# Recognition of the ADAMTS13 CUB domain by an antibody Fv

The starting design was an antibody Fv that could not be placed with confidence on its target, a CUB domain of human ADAMTS13, the protease that cleaves von Willebrand factor. All structures and outcomes described here were computed, and none was measured experimentally.

Target: CDMQLFGPWGEIVSPSLSPATSNAGGCRLFINVAPHARIAIHALATNMGAGTEGANASYILIRDTHSLRTTAFHGQQVLYWESESSQAEMEFSEGFLKAQASLRGQYWTLQSWVPEMQDPQSWKGKEGT

Starting design: VH: QVQLQESGPGLVKPSETLSLTCTVSGFSISDNLRHWVRQAPGKGLEWLGVIFALGITYYNTPFTSRLTISVDTSKNQFSLKLSSVTAADTAVYYCARQGDDYFQHWGQGTLVTVSS VL: EIVLTQSPDFQSVTPKEKVTITCRASQSVNNVLHWYQQKPDQSPKLLIKHASDLDSGIPSRFSGSGSGTDFTLTINSLEAEDAATYYCQQFYTTPLTFGQGTKLEIK

Predicted structure:
């Protein structure tokens, strides 16, 4: 159960439990923005359940697929997260689906993550401009 | 049922400010991305800008100095103000709700004429 | 800014014919290209999302294809109610842009 979102901003709605999703062991949502841009996510997680250990744990992981930085979210909350690169992955655990938890929110594009030059000598005339 | 309805003056004088309001129903304004799009008579569609629940806005490049989009969550409305208008701003103005990454719902449109 | 160029600008067509409209992007938009139909004095209506996915309630005579820079909208058996202007629109990067439109009229 893998899903894709494209565009410089959009609505995020978590998957729900169905015959298609019940066999996947979880679902992933990829958020894609234009090259050299970054992603901001602001969302509300509800009905996360009490959470249990192991395969029934209800959580959301948000990961920058380039840097691999990963943040876990448990329980009901308003979450805010920023990527370093142009693609983020949201993982909804099997326990999230079974608890009939929900995530609803928005993503949008932030400025480039490389505001300063990484190699000033390679930029023609950059010193002074 | 999701519905959007534009309202505002149909005639605006040159150099003044065009001001429109979009009233929405069937969804909470705070949960959705809201856009303004316009269409000059006999011409194509032109995206103007978007506003988020947090008040973040993005405007199309020609309008960055003249356009303001705002939201009033208590009235379930969002608004457009375009300053220093000319005859080139004569158009049908649409408000639209974004689905995933497309314009899912559109208002009926309102014609604004810029004339002396 | 990504420029979308549609072809043709205008076409007069006979009912039951197959109609093909193209949209070319000045740079890749992956599959984030949508098609809208606008009848006279009406607001636009979403037809096809992500190049090829028909929106709910759209007749199966409409289809879309393409990715990257070259996209096609096809009406396999034109009906009189399909007389309208068709727009492609990219939602890949800001600013969001539309094609100039293709007007279909019935002969």

Numbering runs sequentially along each chain, and binder residues are labelled heavy or light. Each mutant was built on and compared with the baseline, the best design up to that point.

1. With heavy F52L + heavy A53P + light F91G, the binder was predicted to bind much as before. Two aromatic rings were removed and a proline entered CDR-H2, but neither design had a reliable pose from which to interpret this. The starting design remained the baseline.

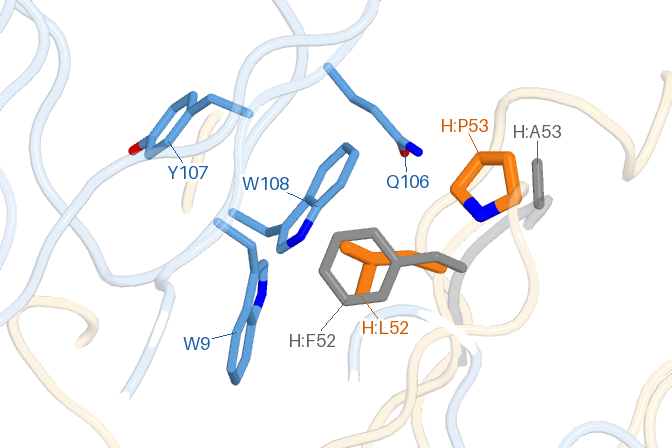
Heavy F52L and A53P near target W9, Q106 and W108, with the old binder laid onto the new pose (old side chains gray, new ones orange, target residues blue). Only one of the repeated predictions is pictured each time, with dashes for its possible hydrogen bonds; the description keeps to bonds found in a majority of the models.

2. Introducing heavy N32T + heavy G99R + light N31W lowered predicted binding, and the set was dropped. It added bulk to CDR-H3 and CDR-L1, along with a positive charge, but no dependable contacts were available to explain the loss.

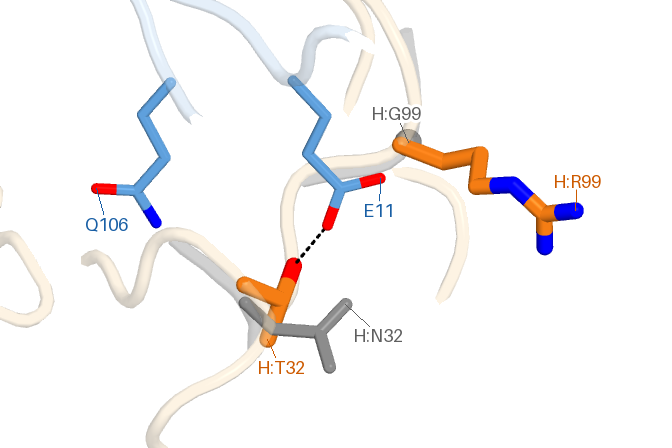
Heavy N32T and G99R near target E11 and Q106, with the old binder laid onto the new pose.

3. The single substitution light V32I matched the baseline in the calculations and was not kept. One extra carbon in CDR-L1 left the binder's placement unresolved.

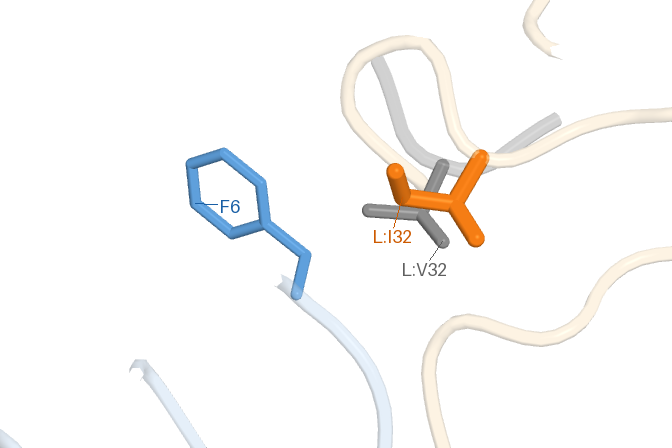
Light V32I beside target F6.

4. With light T93W + light L96V, the modelled binder probably bound less avidly. One CDR-L3 side chain grew and another shrank, but the pose remained too uncertain to suggest a cause. Neither was retained.

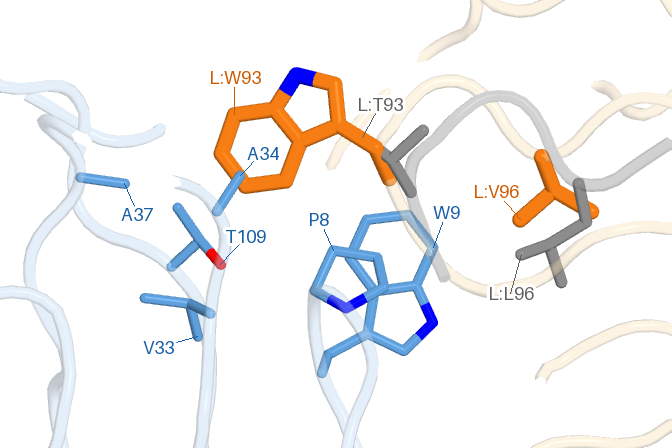
Light T93W and L96V near target P8, W9, V33 and A34.

5. Introducing heavy Y58F + light N30W raised predicted binding and gave a new baseline. A credible pose appeared, with heavy F58 of CDR-H2 against target W9 and W108, and light W30 of CDR-L1 against target F6. Covering exposed aromatic rings with both chains plausibly fixed the orientation, although the two contributions could not be separated.

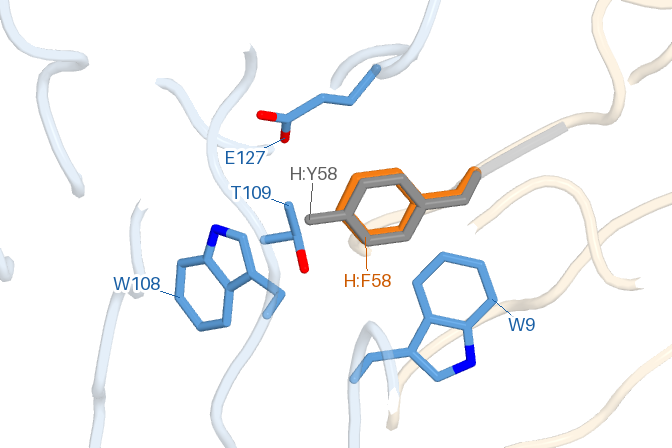
Heavy Y58F near target W9, W108 and T109, with the old binder laid onto the new pose.

6. The set heavy I56R + heavy D101Q + light F91G was predicted to underperform the baseline and was discarded. Heavy I56 had rested on target W108 and light F91 on target P8, while heavy D101 had grazed target F6. The mutant had no well-defined pose, perhaps because this interface could not absorb changes to two nonpolar contacts at once.

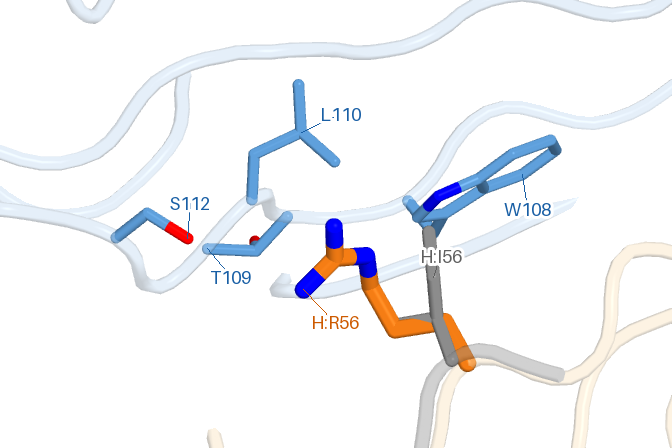
Heavy I56R near target W108, T109 and L110, with the old binder laid onto the new pose.

7. With heavy L33F + light D55A + light F91G, the binder was expected to bind more avidly, and all three were carried forward. Heavy F33 in CDR-H1 kept the leucine's contacts with target W9, G10 and E11 and also reached Q106, suggesting that a broad ring suited this strand surface. Light G91 only brushed target G7 and P8, where the phenylalanine had packed against P8, and light position 55 made no lasting contact in either form. The pose shifted: heavy F58 gained target T109, light Y92 moved from target A34 to F6, and target W9 lost a backbone hydrogen bond with heavy Q98 and contact with light T94. No substitution could be credited alone.

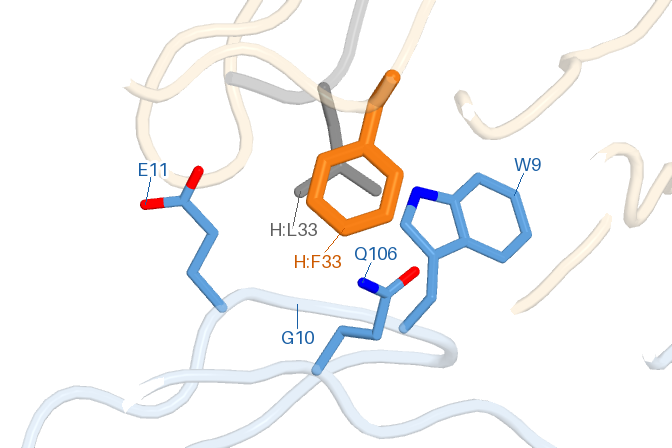
Heavy L33F with target W9, G10, E11 and Q106.

8. Introducing heavy F52L + heavy I56R + heavy D101N left predicted binding about the same, so the baseline stood. Heavy L52 still met target W9 and W108, while heavy R56 kept target W108 but lost W123. Heavy N101 hydrogen-bonded to the backbone of target F6, a residue the aspartate had hardly reached. As the pose moved, light W30 gained target G125 and K126, including a backbone hydrogen bond to the latter, and heavy F58 lost target T109. Gains and losses may have cancelled.

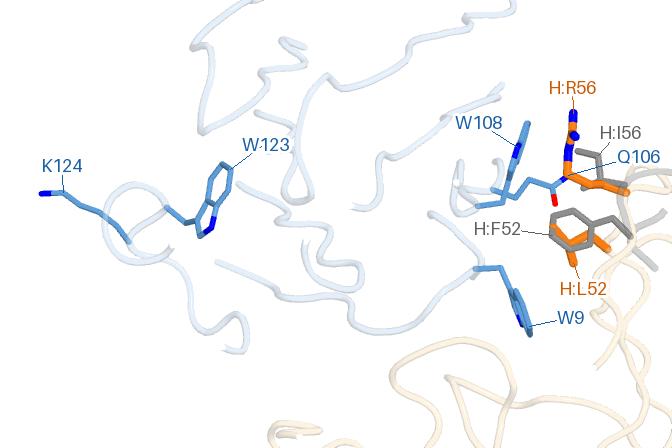
Heavy F52L and I56R with target W9, W108 and W123.

9. The set heavy F33S + heavy G55Q + light T94I fell far below the baseline in predicted binding and was rejected. The binder could no longer be placed reliably. Serine presumably could not replace the ring lying across target W9, G10, E11 and Q106. Added bulk may also have mattered, since heavy G55 had skirted target W123 and K124, and light T94 had lain against target P8.

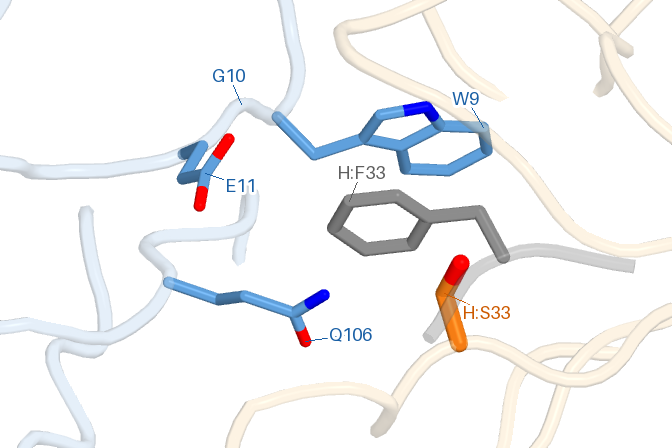
Heavy F33S with target W9, G10, E11 and Q106.

10. With heavy F52L alone, the binder was predicted to bind slightly more avidly and became the baseline. Leucine contacted target W9 and W108 as phenylalanine had, and a shift in pose brought heavy L54 onto target W108. The smaller hydrophobic side chain may have fitted the two indole rings more easily.

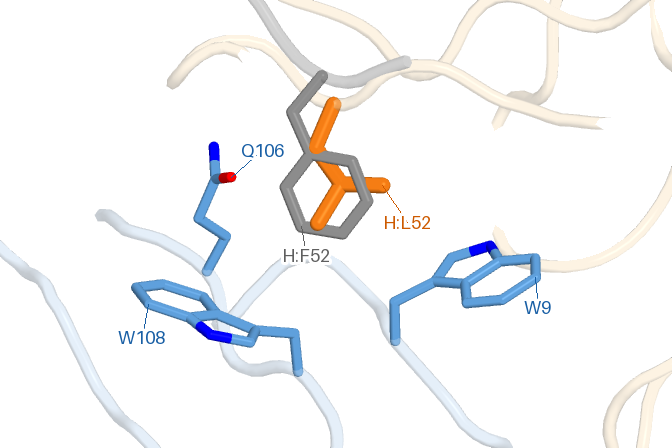
Heavy F52L with target W9, Q106 and W108.

11. Introducing heavy I56R + heavy D101N + light T93D raised computed binding, and the set was adopted. Light T93 had only skimmed target P8 and A34, whereas the aspartate packed against target A34 and H36 and hydrogen-bonded to the histidine, a natural partner for a carboxylate. Heavy R56 stayed on target W108, and heavy N101 again bonded to the target F6 backbone. Light V32 gained target F6 and light Y92 regained target A34, while heavy L54 left target W108. This design differed from mutant 8 only by light T93D, which pointed to the aspartate as the source of the gain.

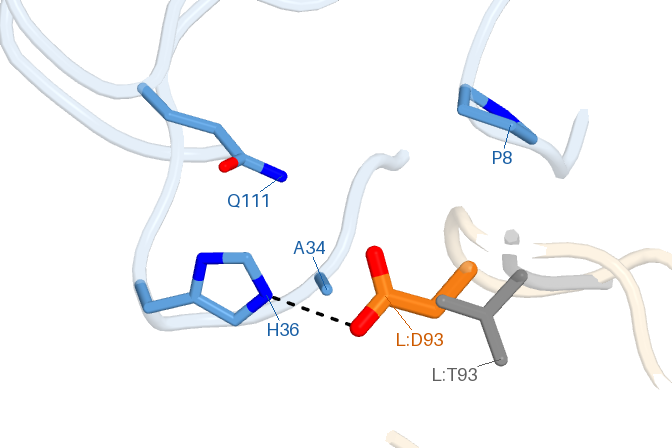
Light T93D with target P8, A34 and H36.

12. The set heavy A53P + heavy F58L + light D53T underperformed the baseline by a wide computed margin and was dropped. The pose became uncertain. Heavy F58 had covered target W9 and W108, whereas heavy A53 had scarcely met target Q106 and light D53 had no steady partner. Loss of the ring was a plausible cause, but proline could also have distorted CDR-H2.

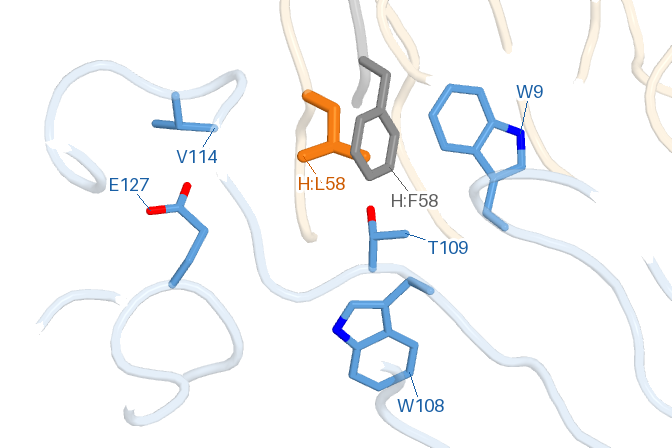
Heavy F58L with target W9, W108 and T109.

13. With heavy L54E + heavy R56I + light W30S, the binder was expected to bind about as before, and the baseline was kept. Heavy E54 added hydrogen bonds to target H42 and Q106, which leucine had merely packed against. Heavy I56 touched target E127 as well as W108, and heavy F58 gained target G128 and T129. However, light S30 gave up most of the contact with target F6, light Y92 lost target A34, and heavy L52 exchanged target W9 for Q106. New polar bonds may have offset the lost packing.

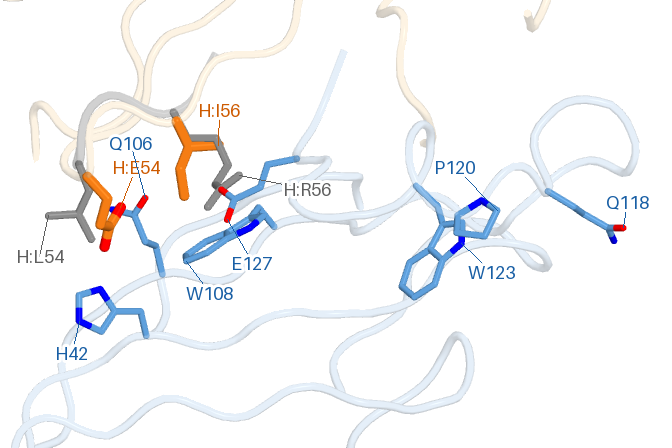
Heavy L54E and R56I with target H42, Q106, W108 and E127.

14. Introducing heavy L54D + heavy N101Q + light T94N raised predicted binding slightly, and all three were kept. Heavy D54 traded packing against target H42 and Q106 for a hydrogen bond to Q106, which also bonded to the backbone of heavy A53. Heavy Q101 kept the backbone bond to target F6, added one to W9, and lay against F6 and G7, probably helped by its extra methylene. Light N94 preserved the threonine's contacts with target P8 and W9. The added hydrogen bonds may have supplied the small gain, though none was tested separately.

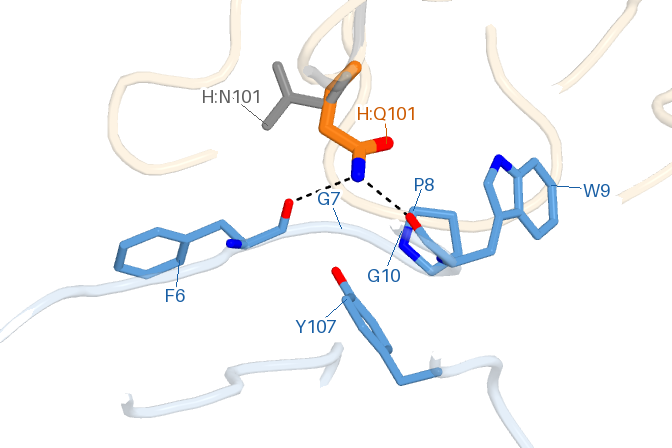
Heavy N101Q with target F6, G7, P8 and W9.

Mutant 14 was the best design overall, with a confidently modelled interface and far better predicted binding than the start. It carried heavy L33F + F52L + L54D + I56R + Y58F + D101Q and light N30W + D55A + F91G + T93D + T94N.

Final design: VH: QVQLQESGPGLVKPSETLSLTCTVSGFSISDNFRHWVRQAPGKGLEWLGVILADGRTFYNTPFTSRLTISVDTSKNQFSLKLSSVTAADTAVYYCARQGDQYFQHWGQGTLVTVSS VL: EIVLTQSPDFQSVTPKEKVTITCRASQSVWNVLHWYQQKPDQSPKLLIKHASDLASGIPSRFSGSGSGTDFTLTINSLEAEDAATYYCQQGYDNPLTFGQGTKLEIK

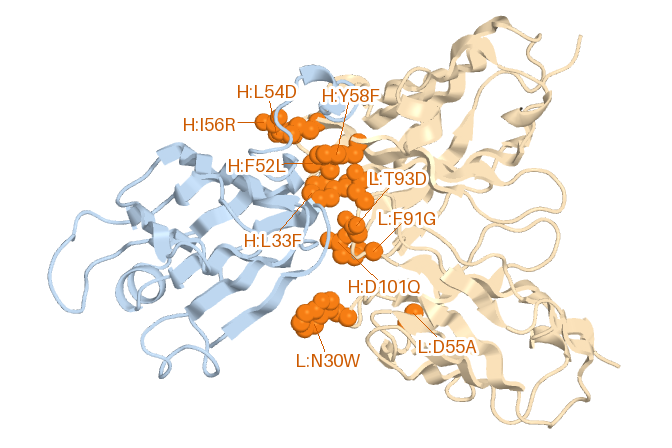
The final complex, with the target pale blue, the binder pale orange and side chains that differ from the start as orange spheres.

The predictions favored a hydrophobic cover over target W9 and W108, with phenylalanine at heavy 33 and 58 and, by a small margin, leucine at heavy 52. Heavy H35, W47 and V50 and light N94 and L96 completed the packing around target W9, to which heavy Q98 hydrogen-bonded. Light W30, V32 and Y92 formed a second patch on target F6.

Around this core, the predictions favored hydrogen-bonding side chains. The best supported was aspartate at light 93 for target H36. Aspartate at heavy 54 for target Q106 and glutamine at heavy 101 for the target backbone at F6 and W9 had weaker, shared support.

The changes to avoid were smaller side chains at heavy 33 or 58, which accompanied the largest predicted losses, though always alongside other substitutions. Context also mattered: the three substitutions that together set mutant 6 back were all present in the final design.